# Refining a nanobody against a BadM/Rrf2 family regulator

The target is a bacterial transcriptional regulator of the BadM/Rrf2 family.

Target sequence: MQLTRFTDYALRVLTYLAYRGDELATIGEISASYDISHSHLMKIVQHLGRLGYVTTLRGKGGGLKLARAPQDINLGDVVRHTEETLDVMECLADDYVEDCQLFKVCKLKMVLQEAQQAFLACLDERTLQDLLTTRSPFSSIEFHPRPTASPRA

Starting nanobody, 124 residues: QVQLVESGGGLVQAGDSLTLSCAASGRTSSIYRMGWFRQHPGKEREFVASIYTTSSRTYYADSVKGRFTISRDDVKNMVYLQMNSLKPEDTAVYYCAANSKGGLPFVPEDYDYWGQGTQVTVSS

Co-folded model of the target and the binder:
Amino acid sequence: MQLTRFTDYALRVLTYLAYRGDELATIGEISASYDISHSHLMKIVQHLGRLGYVTTLRGKGGGLKLARAPQDINLGDVVRHTEETLDVMECLADDYVEDCQLFKVCKLKMVLQEAQQAFLACLDERTLQDLLTTRSPFSSIEFHPRPTASPRA
Amino acid sequence: QVQLVESGGGLVQAGDSLTLSCAASGRTSSIYRMGWFRQHPGKEREFVASIYTTSSRTYYADSVKGRFTISRDDVKNMVYLQMNSLKPEDTAVYYCAANSKGGLPFVPEDYDYWGQGTQVTVSS
């Protein structure tokens, strides 16, 4: 089982913004922190904005931040919201057409259904707030230039 | 393929308590979150409370925190809303909703299934 690239990058963007708190972040600084292209991040941020997870502010001095507090953003909600399907087998899908003669009594299906539910239940127990440490990893793993605001006129 | 049936609504006095119930039936295995929404006359549905069927997490609207409690009974496939210290402003149609597809607990459009609603009227 592997999450899509979109979900991976969405979770990285949300985590970065959670560390920033109420401060605006730029696409450029997120791009540099994760080595993700500017154009990819723009698409991800646009989609996260449509889903209600981020707020963007246009213009000079603009940027993006979380639209909700980190404790209100559940990981299971996000993963389900950004993934088309997380079914581990075809026959676990809600729209499955019965092709397997053992479909109704298949023990393999029951075991994999439990595993899928355990995976999602683990995520349902946690929010973005639960991912935050007291020390931001982005300040301790600085391998790229950060955008700097100069107050000088 | 999921059906939700609310019950327990009615007319009560300010300060009274009510318990709403929501029975879920059908193909409920993918339902991971259920919630209560309410609709005042002429207004859009607003979030009241939500509960995860897969974890201990609950969420409440600020207007009901400390007065309302959402709970579940997994054996009966039931979700309850205990409403205490009711006020005239709690008068609304209350809807049970269920979600299998993710999204935000506060957003009605992120819920896949809806019940028919039950009227709660709180007189002063």

The site is largely helical, with acidic residues D72, D77, D124 and E125 alongside Y53, R68, R80 and H81. Numbering runs sequentially along each chain, without an antibody scheme. All structures and effects on binding here are computed, and none has been checked by experiment.

## CDR3 beside target R68 and D72

As far as predicted binding goes, the first round, P105Y, is neutral. Binder P105 only grazes target D77, whereas the tyrosine lies against target D72 and hydrogen-bonds to it. Losses elsewhere may offset this: binder F106 leaves D72, and binder R27 loses its bond to the backbone of target D94. The starting design stays.

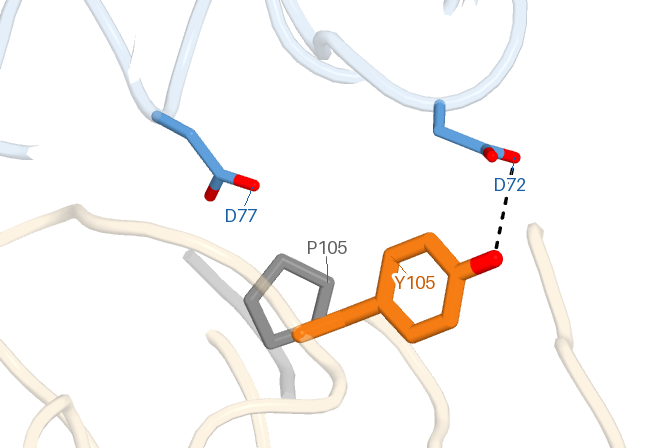
P105Y, with the old side chain gray, the new one orange, and target D72 and D77 blue. These views use one predicted model apiece and draw its polar contacts as dashes; the description keeps to bonds found in a majority of the models.

With F106D, the binder is predicted to bind more readily. The phenylalanine rests against target R68 and D72, while the aspartate forms a salt bridge with R68. Pairing that charge seems worth more than covering it with a ring, even though binder R27 again loses its bond. This becomes the best design so far.

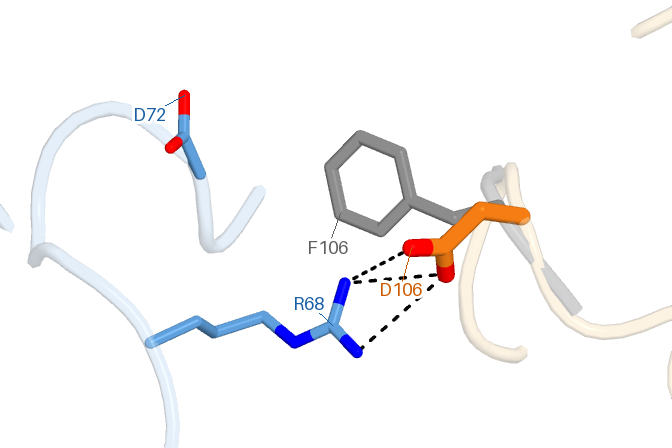
F106D beside target R68 and D72.

## CDR2 and the neighboring loops

R57Q is predicted to preserve affinity. In the best design so far, binder R57 only brushes the target around N74 and E125. Glutamine hydrogen-bonds to N74 and the E125 backbone, and binder Y59 settles against target D72. The new bonds may merely repay the cost of shedding water, and the change is not kept.

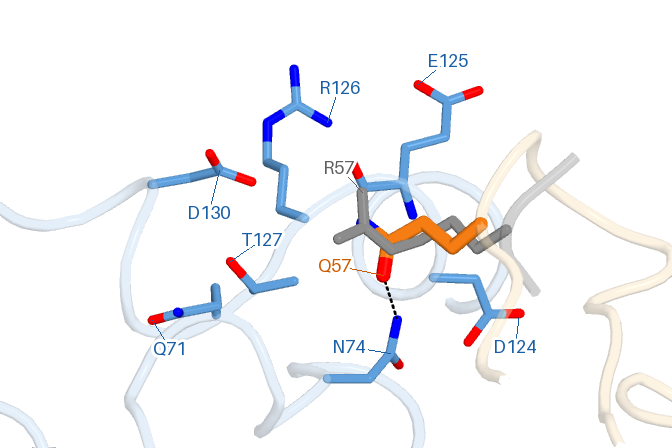
R57Q among target Q71, N74, D124, E125 and T127.

For modelled binding, Y32R/R57H is severely detrimental. Binder Y32 hydrogen-bonds to target D77 and lies against D77 and R80, while binder R57 makes only glancing contact. The variant cannot be placed reliably, so there are no new contacts to read. An arginine near target R80 could be repelled, but the changes cannot be judged separately, and both are dropped.

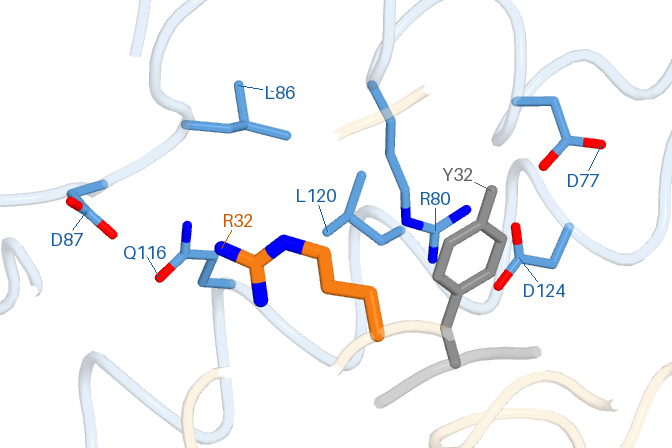
Y32R with target residues including D77, R80 and D124.

Carrying S55N/S100I, the binder is expected to bind less readily. Binder N55 keeps the serine's contact with target E125 and adds a hydrogen bond to the target D124 backbone. In CDR3, I100 skims target R80 as the serine does, and binder K101 gains a backbone bond with target H81. These contacts don't explain the decline, and the pair is discarded.

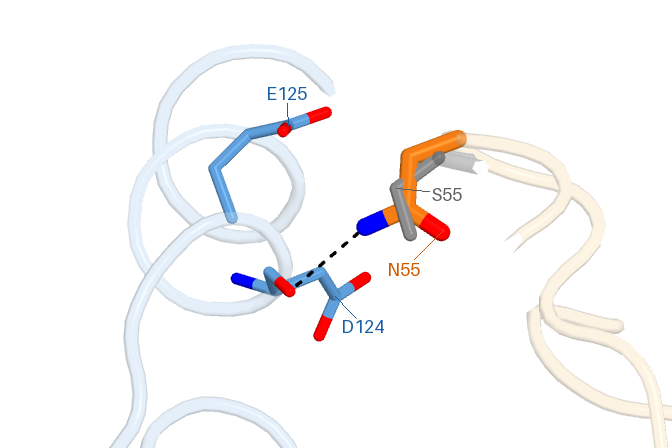
S55N beside target D124 and E125.

T54K/S100W is predicted to lower affinity sharply. Binder T54 fits against target A121 and D124 and hydrogen-bonds to the latter, while binder S100 just reaches target R80. No dependable arrangement emerges for the variant. Either larger side chain might crowd the interface, however attractive lysine looks beside an aspartate. Neither is kept.

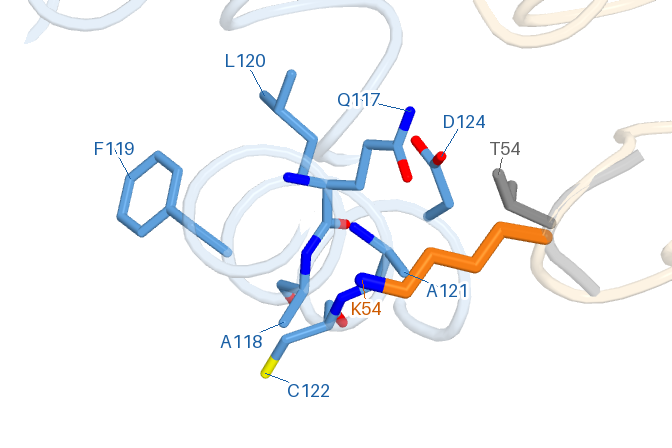
T54K laid onto the earlier design's pose, near target L120, A121 and D124.

In terms of predicted binding, S55A/P105Y is beneficial. Binder A55 nestles against target D124 as well as the serine's partner, E125. Binder Y105 replaces proline's faint touch on target D77 with packing and a hydrogen bond at target D72. The binder's S56 backbone also bonds to E125, and its Y59 to the target Q71 backbone. P105Y alone is neutral in the starting design, but that design lacks D106, so we cannot assign the gain to alanine. Both changes enter the best design so far.

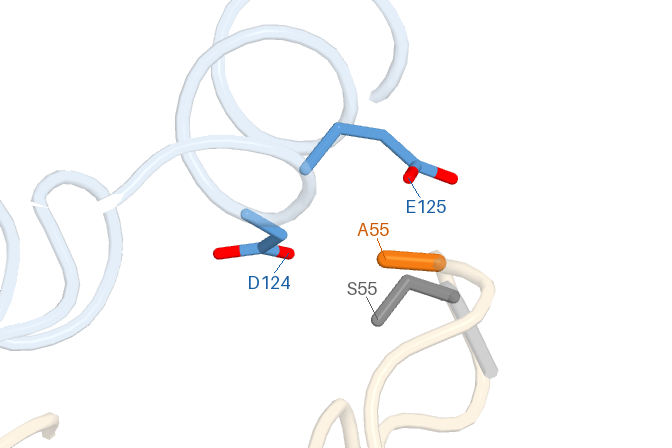
S55A beside target D124 and E125.

With A55Y, the binder is predicted to bind far less readily. The tyrosine lies on target A121 and E125 instead of D124 and E125, and the hydrogen bonds from binder T54 to D124 and binder S56 to E125 disappear. The ring probably keeps CDR2 from sitting close enough to make them. Alanine stays.

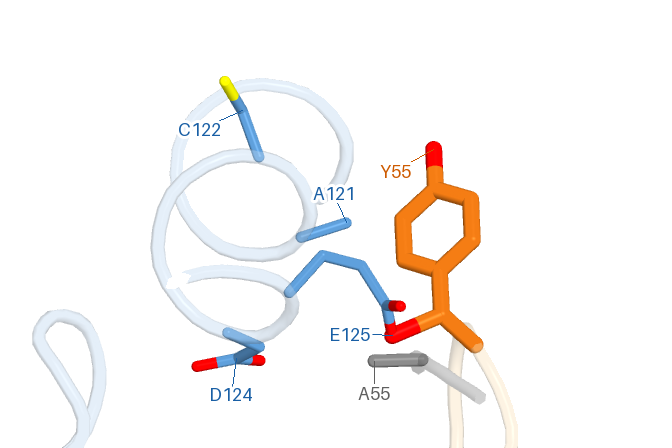
A55Y with target A121, C122, D124 and E125.

## Around target D77, R80 and H81

S100P comes out as strongly affinity-lowering in the model. The serine's slight contact with target R80 goes, and so does the backbone hydrogen bond between binder G103 and target D77. Proline restricts the backbone and may reshape CDR3, which would explain damage several residues away. The change is dropped.

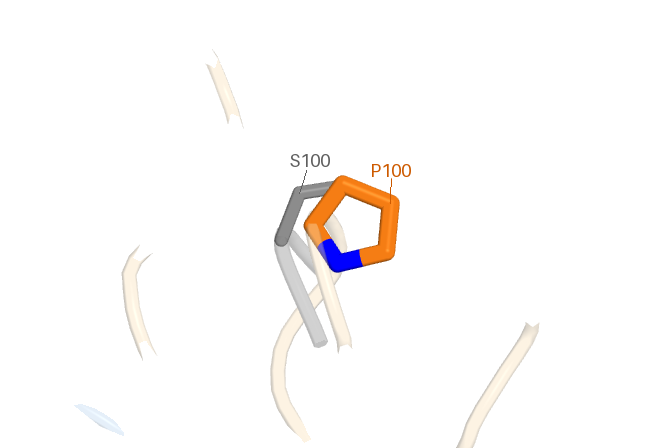
S100P, with no target residue close enough to be drawn.

For predicted binding, Y52H is highly detrimental. Binder Y52 spreads over target N74, D77 and D124 and hydrogen-bonds to D77. Histidine bonds to N74 and D77 but no longer packs against D77. Binder Y59 switches its bond from target Q71 to N74, and binder S56 lets go of target E125. Tyrosine's reach seems to matter for seating the loop, and it stays.

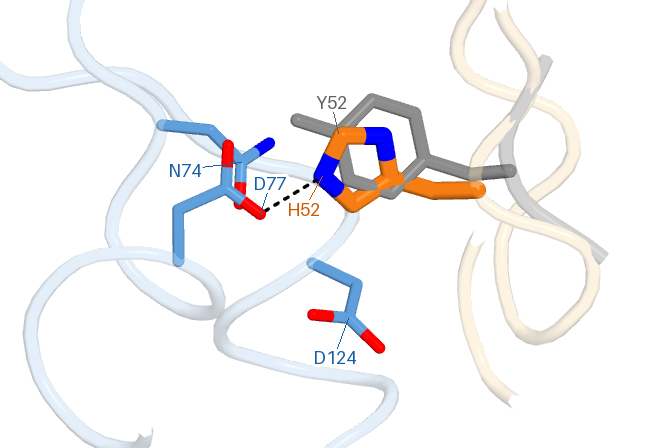
Y52H among target N74, D77 and D124.

With D110N, the binder is expected to bind more readily. Both side chains only graze target H81, and the contact gained is elsewhere, between binder Y32 and target D124. Removing a negative charge may help against an acidic site, though the local contacts offer no explanation. This becomes the best design so far.

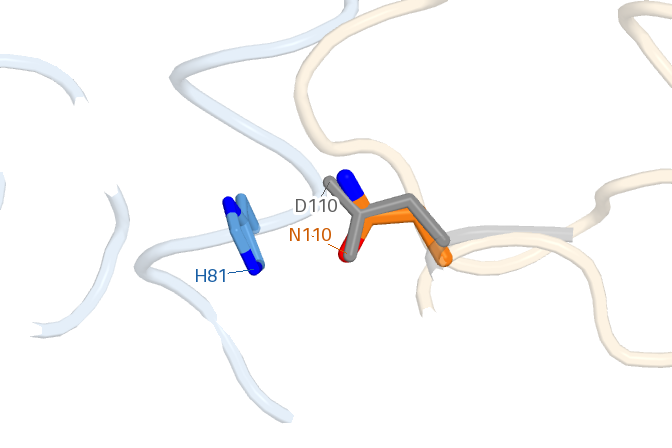
D110N near target H81.

## CDR3 against target Y53

L104E is predicted to lower affinity greatly. Binder L104 covers target G52, Y53 and R68; glutamate keeps Y53 and R68 but loses G52 and forms no salt bridge. This patch apparently prefers a nonpolar partner despite the arginine, since partly burying an unpaired charge is costly. Leucine stays.

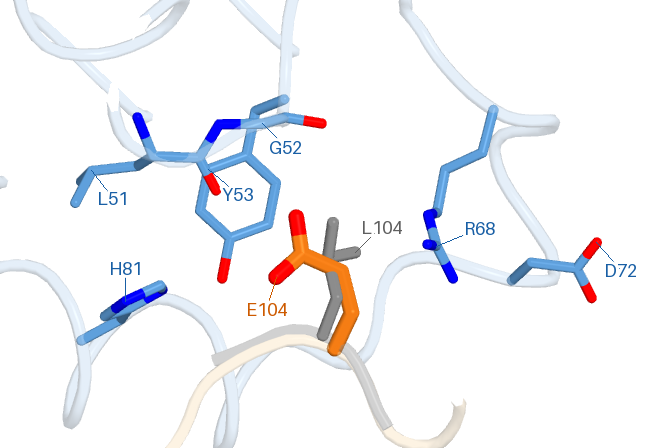
L104E with target residues including G52, Y53 and R68.

## CDR1 near target D94

As far as modelled binding goes, R27L is neutral. Binder R27 by now only brushes target D94, and leucine finds no lasting contact, so there seems little to lose or gain. The change is not carried forward.

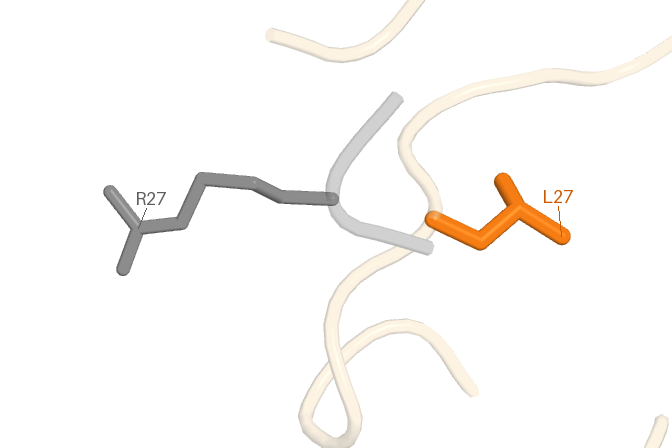
R27L, with the old binder laid onto the new pose and no target residue close enough to be drawn.

With S30G, the binder is predicted to bind as before. Binder S30 hydrogen-bonds to target D94 in the starting design but has no stable partner in the best design so far. Glycine has none either, suggesting the hydroxyl is dispensable. Serine stays.

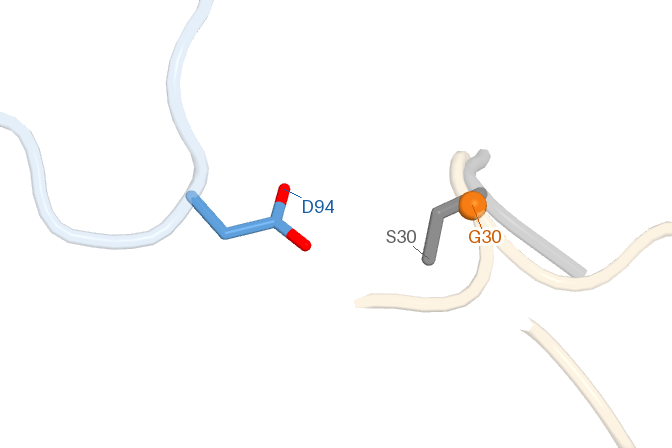
S30G near target D94.

## CDR2 and CDR3 on the acidic helices

A55M is predicted to lower affinity. Methionine touches target D124 and E125 as alanine does, but binder S56 loses its bond to E125 and binder Y32 leaves D124. As with tyrosine at this position, extra bulk appears to unsettle other contacts, and alanine is retained.

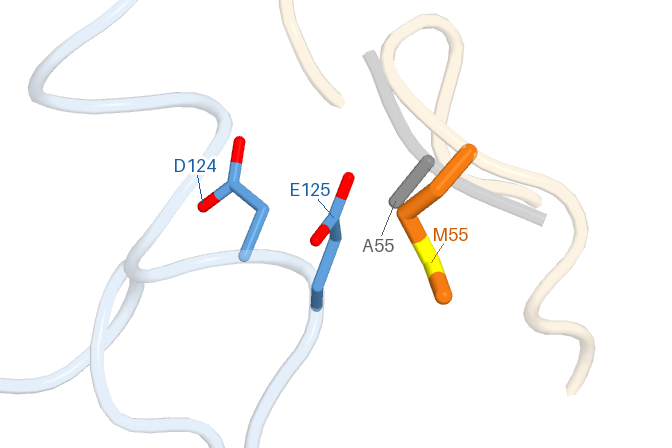
A55M beside target D124 and E125.

For computed binding, G103R is severely detrimental. Binder G103 bonds backbone to backbone with target D77; arginine gives that up and leans on target H81. Binder Y32 leaves target D124, binder Y59 trades target Q71 for N74, and binder S56 gains a bond to target E125. Glycine probably permits a close approach that a long side chain prevents, and it stays.

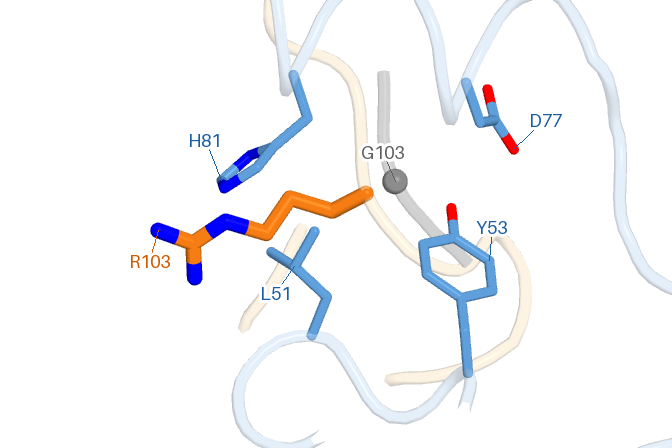
G103R among target L51, Y53, D77 and H81.

R57M is predicted to preserve affinity. Binder R57 now hydrogen-bonds to the target E125 backbone, whereas methionine only skims target N74, D124, E125 and T127. Together with the glutamine round, this suggests a tolerant position. The change is not kept.

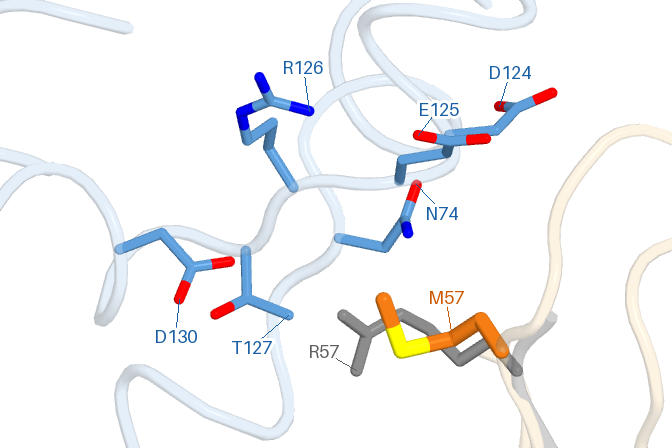
R57M near target N74, D124, E125 and T127.

## The whole interface

The best design overall carries S55A/P105Y/F106D/D110N. It is predicted to bind far better than the start, and its interface is modelled with confidence.

Final sequence: QVQLVESGGGLVQAGDSLTLSCAASGRTSSIYRMGWFRQHPGKEREFVASIYTTASRTYYADSVKGRFTISRDDVKNMVYLQMNSLKPEDTAVYYCAANSKGGLYDVPENYDYWGQGTQVTVSS

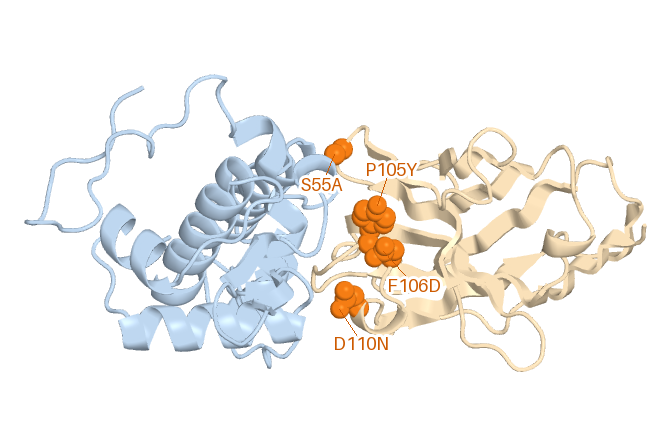
The final complex, with the target pale blue, the binder pale orange and side chains that differ from the start as orange spheres.

The predictions favor a binder centered on target D77, held by hydrogen bonds from binder Y32 and Y52, a salt bridge from R33 and the backbone of G103. Against target A121, D124 and E125, they favor a close-fitting CDR2, with threonine at 54, a small residue at 55 and the S56 backbone within bonding reach. In CDR3, the favored combination is nonpolar L104 on target Y53, Y105 on target D72, an acid at 106 paired with target R68, and uncharged asparagine at 110.

Binder positions 27, 30 and 57 accept the single changes tried, without predicted gain. The models argue against bulk at binder 55 or 103, proline at 100, histidine at 52 and an acid at 104. They also give no support to adding positive charge simply because the site is acidic: preserving the close fit of the loops appears to matter more.